A minibinder for a DUF4065 domain-containing protein

The surface this binder covers is formed mostly by helices, together with neighboring loops and the end of the target chain. It belongs to a DUF4065 domain-containing protein from Enterobacterales, and the binder is a 63-residue chain with three helices. All structures and binding effects here are computed predictions, with no experimental measurements behind them.

Target sequence: MAYSAISVANSLIKKAKDRGITDLTPMKLQKLVYFAHAWMLAIDDRPLINETVKAWKFGPVIDSIYHEFKTYGAKNIDSFGTEFDLIDADDSTGVPDVGFITPYVDSADTRAHSVMDAILDTYGDKSATFLSNLTHAPDSAWSITRSDHHDGSRRGFVIDNEIIKAAMKQKLGL

Starting binder: MSEEYFEQIRRKLARLAIRFLATGDDSLLRALIFLFAEFVAKKYGIPDDDDDEAERRFFGRRR

Structure prediction before any mutation:
């Protein structure tokens, strides 16, 4: 099952808060969501997020997370992201209400939660800069995508999930 | 920092990944992800940078 990027971000925010992590900036959150997605592709052959990853200058970025949390700038995130949804769609008045929900990764998805927990245990005390540098490693999906689109940016810098999966598996020796 | 040292770590990483794939045992994930992170950081000499300079440039903030 794939989720909105905001669902994964919120689950990571909640888990980070429970761990006492106090430096969860928008950039750090971007990298943690990316790593969770990359690991799910590598070890479970499924995307965690149902949105595209872009190869920005400072590493992988998911647009919806960027727009939701950009007002924090370089400050620590202290609230959850929301998504627009139709609520009370079966209201007998025939007029659906709209509202914002706070989505999460389904608690029954034990594999996704195990990966997110391990991600925070491994990377939670690292700086956003350190995590960004990890994404620039040689033969990373980011590095491959940037070299493939160096002079052809007319379509943007989408990091294909198959490139993410292959780059991860190559480093894992699979 | 020998290539033999990194190849030994890569082999351990591969064995752990194969064990995870064969068993589906989520308790192996912490060790797997931790070992992978150490391998990448050490092999490519990624510094532990206390300054969040990349993050400041990511948002276009002036110092």

Each design makes one change to the parent, meaning the best binder found up to that point, and is compared with it.

1. What does I46A do in the loop after the binder's second helix? In the parent, I46 rests against the target's F130, N133 and L134. The change is computed to be unfavorable and is dropped. Alanine only grazes N133 and no longer reaches the two hydrophobic residues, which suggests that this patch needs a nonpolar side chain long enough to cover it.

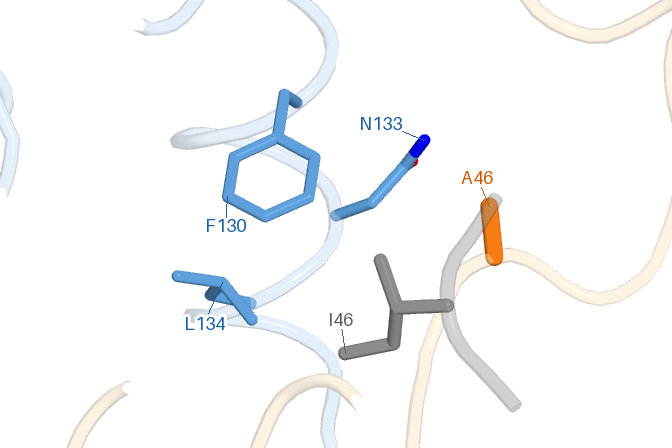
The I46A change beside the target's F130, N133 and L134, with the old side chain in gray, the new one in orange and target residues in blue. Here and below, any dashes link polar atoms that lie close in one sampled model; the text follows the consensus of the predictions, so the two can differ.

2. How does L29K fare in the second helix? The binder's L29 lies against the target's S114. Lysine here is computed to be strongly unfavorable, so leucine stays. The complex cannot be modelled with confidence, leaving no new contacts to interpret. A plausible cause is that a positive charge sits poorly among the target's nonpolar I43, V115 and A118, with the positive R111 also nearby.

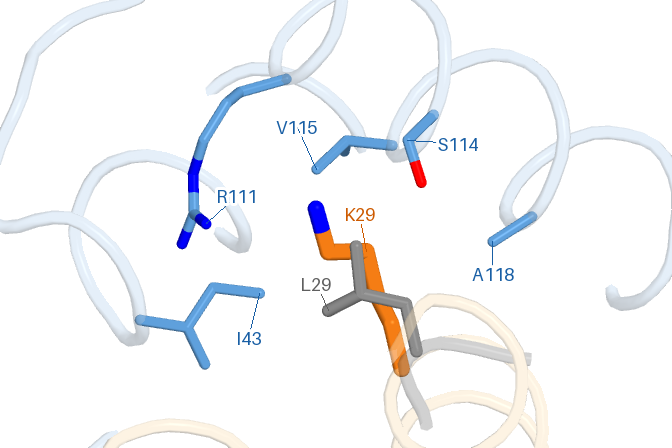
The L29K change with the target's I43, R111, S114, V115 and A118.

3. What follows from I33V, one turn further along? The parent's isoleucine touches W39, I119 and T122 of the target. The computed effect is neutral, and the parent is kept. Valine holds on to W39 and T122, loses I119, and meets A118 and Y123. Both side chains are branched and hydrophobic, and the new contacts appear to make up for the lost one.

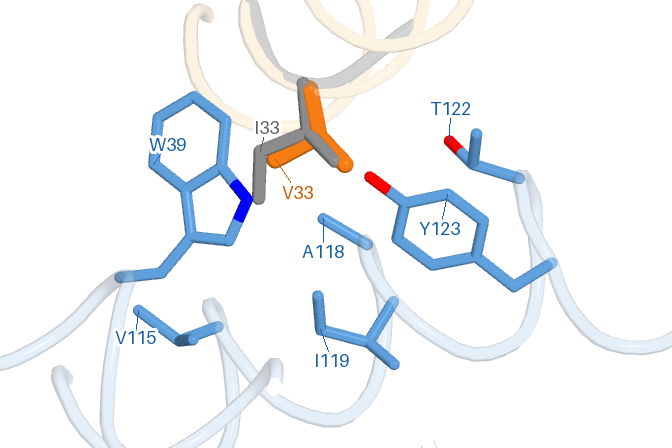
The I33V change among the target's W39, A118, I119, T122 and Y123.

4. What happens with L32E? The binder's L32, also in the second helix, leans on the target's W39. This design is computed to be strongly unfavorable and is set aside. No reliable binding arrangement emerges for it. Glutamate would probably have to give up its surrounding water next to W39, I43 and L172, none of which can balance a negative charge.

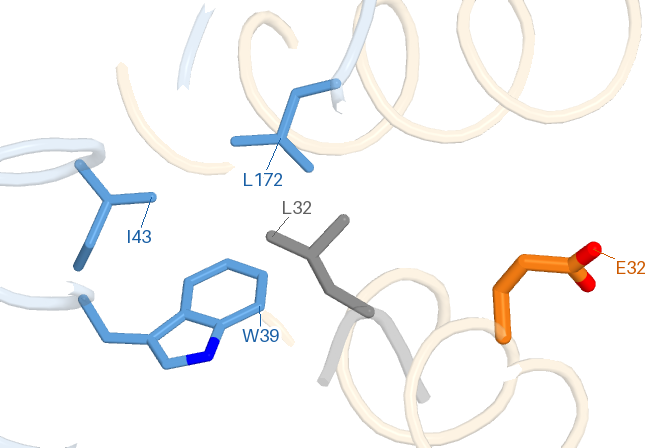
The L32E change, overlaid on the parent's complex, with the target's W39, I43 and L172.

5. How does L29F compare with the parent? It puts an aromatic ring in place of the leucine that touches the target's S114. The result is computed to be unfavorable, and L29 is again retained. Phenylalanine reaches the target's W39, I43, V115 and A118, and the binder's R30 and I33 also gain contacts. However, the binder's F20 loses the target's R111, and its D26 no longer nestles against S114. The ring may be bulky enough to disturb its neighbors, so touching more of the target need not help.

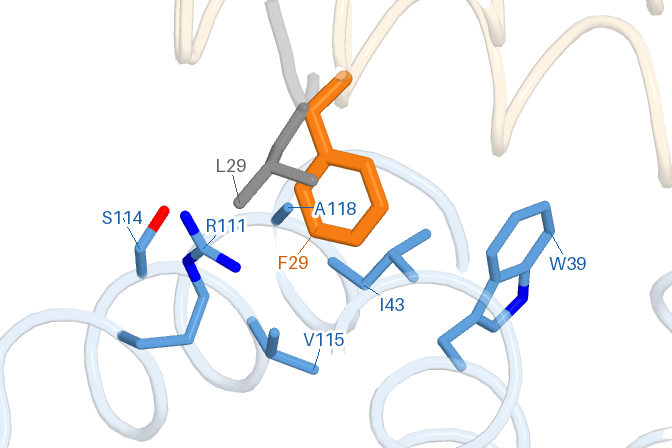
The L29F change with the target's W39, I43, R111, S114, V115 and A118.

6. What does I18R do in the binder's first helix? I18 only brushes L174, the residue that ends the target sequence. The change is computed to be favorable, and this design becomes the parent. Arginine forms a hydrogen bond to the backbone of the target's G173. The binder's A17 also gains contact with L172, and its I33 with A118 and Y123. The likely benefit is that a long hydrogen-bond donor can engage the target's backbone where isoleucine contributed little.

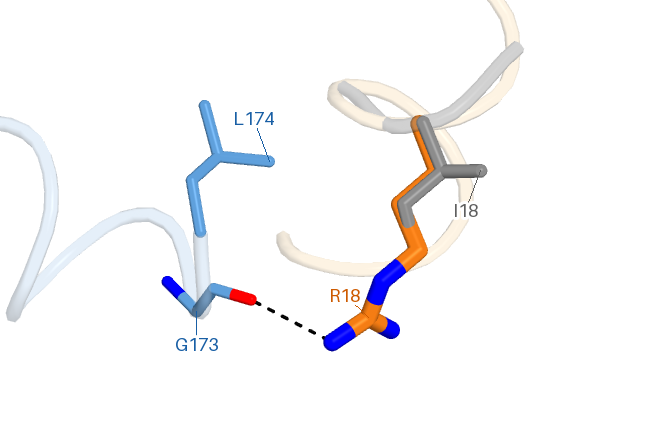
The I18R change next to the target's G173 and L174.

7. What comes of adding F34R to this parent? F34, in the binder's second helix, sits against the target's T122. Here the effect is computed to be neutral, and the change is not carried forward. Arginine makes only glancing contact with T122, while the binder's R30 ends up near the target's like-charged R19. Since the ring can go at no clear cost, its contact with T122 seems to matter little.

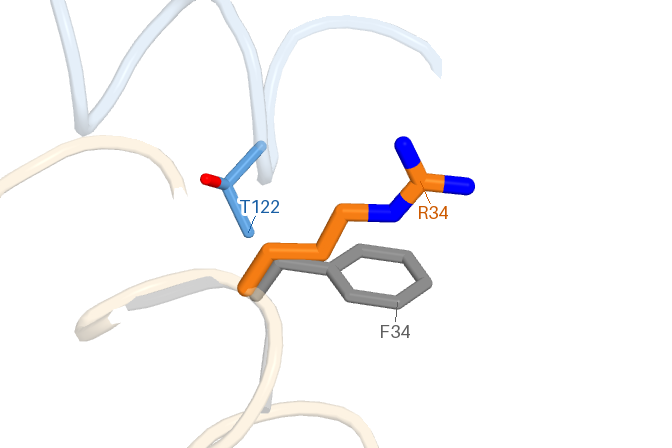
The F34R change beside the target's T122.

8. What is the effect of L32A? It shortens the binder leucine that rests on the target's W39. The substitution is computed to be favorable, giving a new parent with I18R + L32A. Alanine still touches W39, the binder's L29 and R30 now reach the target's A118, and the backbone of its I33 forms a hydrogen bond with Y123. In exchange, the binder's D26 loses its salt bridge with R111 and its packing against R111 and S114. A smaller side chain may let the helix settle more snugly while keeping the site nonpolar, which glutamate did not.

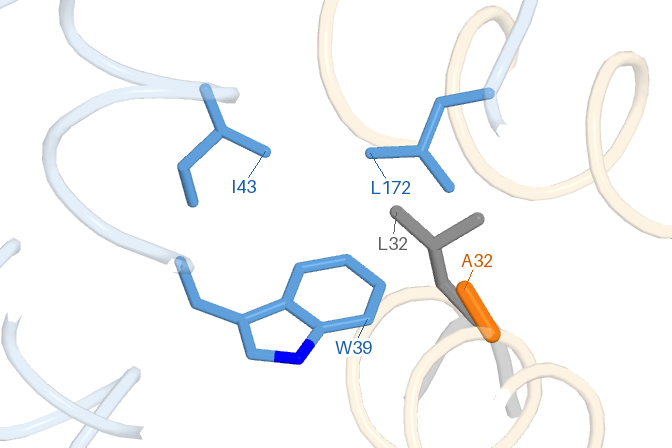
The L32A change with the target's W39, I43 and L172.

9. How does V40D affect the interface? V40, further down the binder's second helix, contacts the target's L134 and K171. Aspartate is computed to be strongly unfavorable, and the parent stands. It forms a salt bridge with K171, but it loses L134 and lies close to the target's negative D139. The hydrogen bond from the binder's I33 to Y123 also disappears, as does the contact of its L21 with L174. Charge repulsion and lost nonpolar packing probably outweigh the salt bridge.

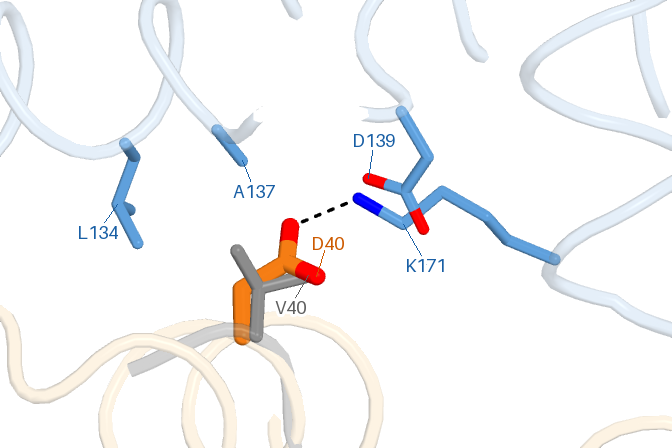
The V40D change among the target's L134, A137, D139 and K171.

10. What about L13I in the first helix? The binder's L13 lies against the target's L172. The swap is computed to be unfavorable and is not kept. Isoleucine still touches L172, but other contacts shift. The binder's L21 loses L174 and its F34 loses T122, while its R10, R18 and F20 gain contacts. These mixed shifts do not clearly explain the result, though isoleucine branches closer to the backbone than leucine and may fit less well.

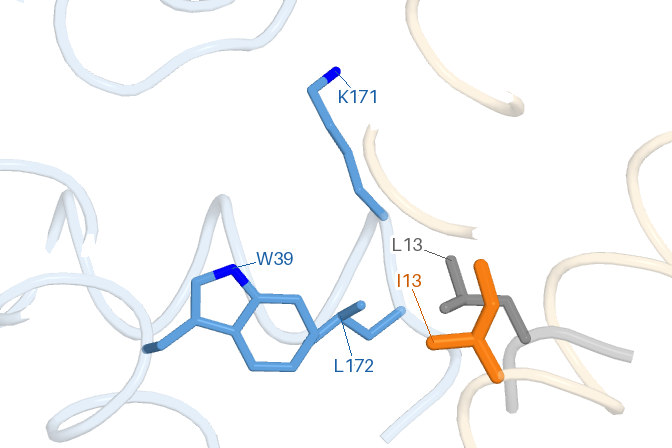
The L13I change with the target's W39, K171 and L172.

11. Where does F36V leave the design? In the binder's second helix, F36 spans the target's W39, M168 and K171. The computed outcome is unfavorable, so phenylalanine remains. Valine reaches only W39, and the binder's F39 loses its contact with K171, although its L29 picks up W39. The large ring appears to fill a space between target helices that valine leaves partly empty.

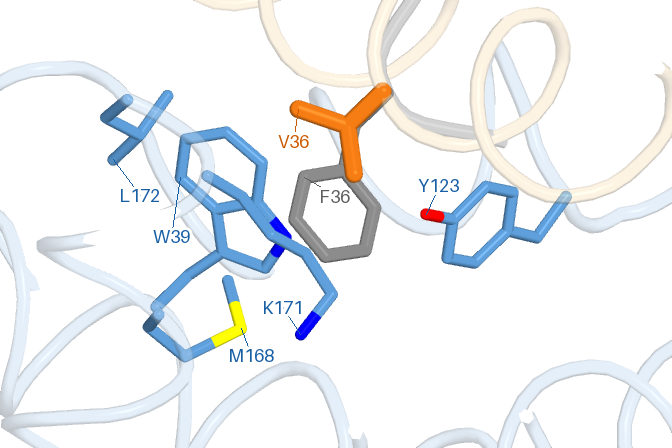
The F36V change with the target's W39, Y123, M168, K171 and L172.

12. What does R30K do? The binder's R30 forms a salt bridge with the target's D121 and lies along A118, D121 and T122. The exchange is computed to be neutral, and arginine is retained. Lysine loses A118 but keeps the salt bridge and the other contacts. Either long, positive side chain seems able to serve as a partner for D121.

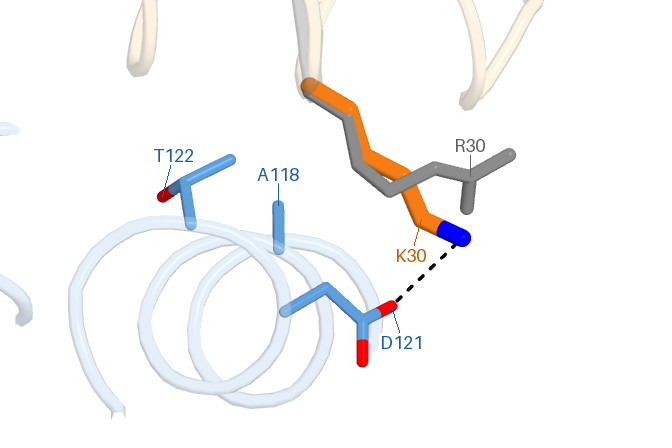
The R30K change beside the target's A118, D121 and T122.

13. How does L13V turn out? It places a shorter side chain where the binder's leucine meets the target's L172. This change is computed to be unfavorable, leaving the parent as it is. Valine still touches L172, and the binder's R18 and F36 gain contacts. Yet its L21 loses the target's L174, A32 loses W39, and I33 loses the hydrogen bond to Y123. Valine and isoleucine both branch near the backbone and both cost the L21 contact, which points to leucine's shape helping to seat the first helix.

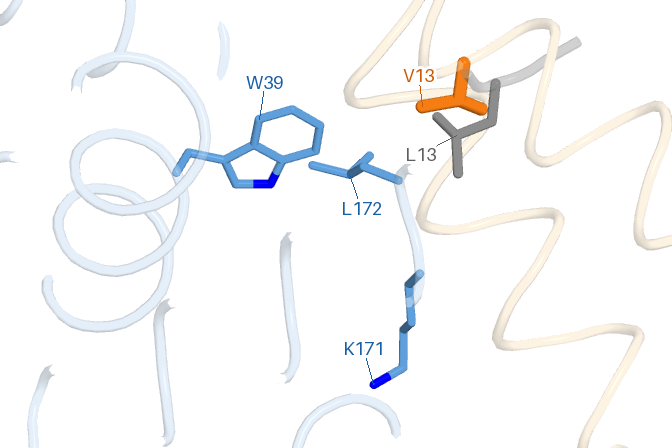
The L13V change with the target's W39, K171 and L172.

14. What results from A41L? A41, late in the binder's second helix, touches the target's F130. Leucine at this position is computed to be unfavorable and is not adopted. It also touches F130, but the binder's I46 no longer does, and its L21 and F34 lose their target contacts. The binder's R10 and A14 make new ones near the end of the target chain. The larger side chain probably crowds I46 away from F130 and nudges the whole binder.

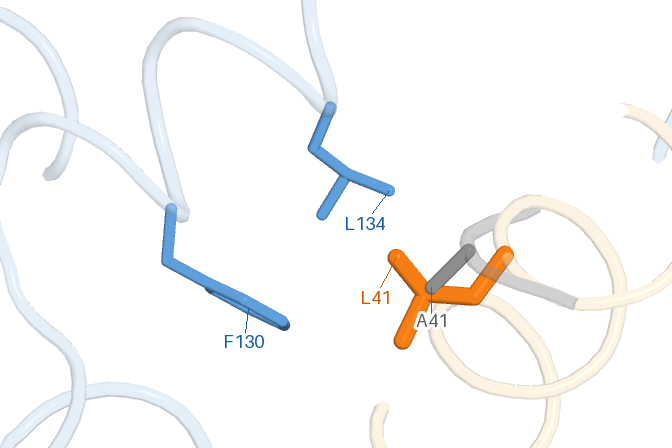
The A41L change next to the target's F130 and L134.

15. What does F59Y do in the binder's third helix? The parent's F59 rests on the target's P26, K70 and G73. Its replacement is computed to be neutral, so the parent carries on. Tyrosine keeps P26 and G73, loses K70, and forms a hydrogen bond to the backbone of the target's M27. The site seems to accept either ring, with the added bond bringing no net gain.

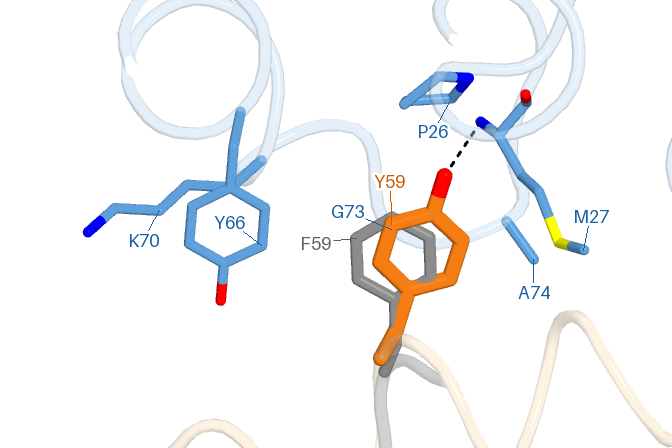
The F59Y change with the target's P26, M27, Y66, K70, G73 and A74.

16. What is the effect of R62Q? R62 sits in the binder's tail and has no lasting contact with the target. The design is computed to be neutral, and the change is left out. Glutamine makes no lasting contact either, although the binder's R57 now touches the target's F58. This position probably lies too far from the surface for its charge to matter much.

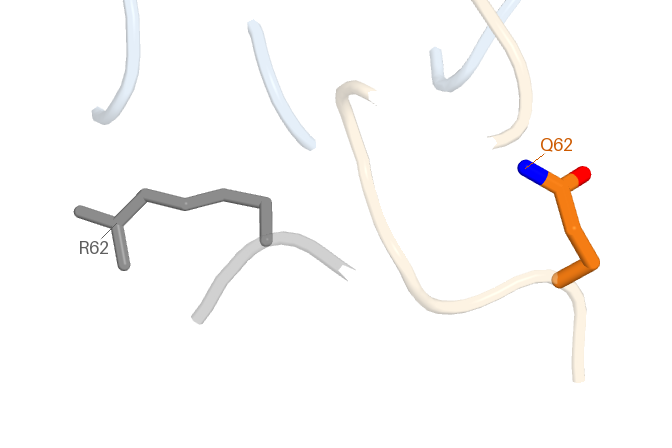
The R62Q change, with the parent overlaid on the new complex and no target residue near enough to be drawn.

The best design overall carries I18R + L32A. It is computed to be much more favorable than the starting binder, and its interface is modelled with confidence.

Final binder: MSEEYFEQIRRKLARLARRFLATGDDSLLRAAIFLFAEFVAKKYGIPDDDDDEAERRFFGRRR

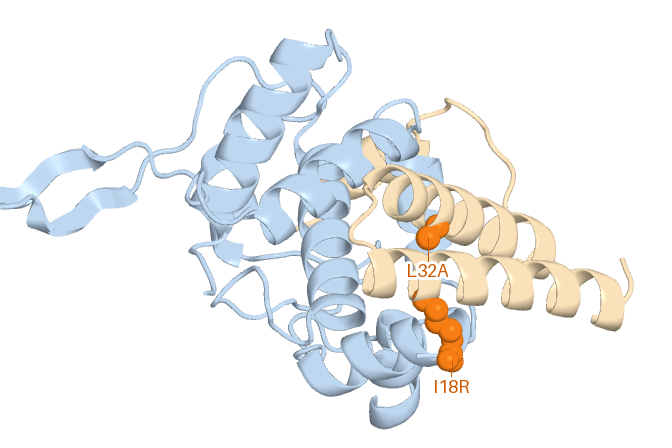
The whole final complex, with the target in pale blue, the binder in pale orange and the side chains changed by I18R + L32A as orange spheres.

For this target, the predictions favor a nonpolar face on the binder's second helix, with each side chain sized to its site. Around the target's W39, that means leucine at binder position 29, alanine at 32, isoleucine or valine at 33, and a large ring at 36. Toward the target's F130 and L134, it means valine at 40, alanine at 41 and isoleucine at 46.

At the end of the target chain, the predictions favor leucine at binder position 13 against L172 and arginine at 18 to reach the backbone of G173. Arginine or lysine at binder position 30 pairs with the target's D121, and phenylalanine or tyrosine at 59 suits its P26. Binder positions 34 and 62 each tolerate the one change tried.

The largest predicted penalties come from placing a charge at binder position 29, 32 or 40, even where it can form a salt bridge. The predictions also argue against extra bulk at 29 or 41, trimming 36 or 46, and branching near the backbone at 13.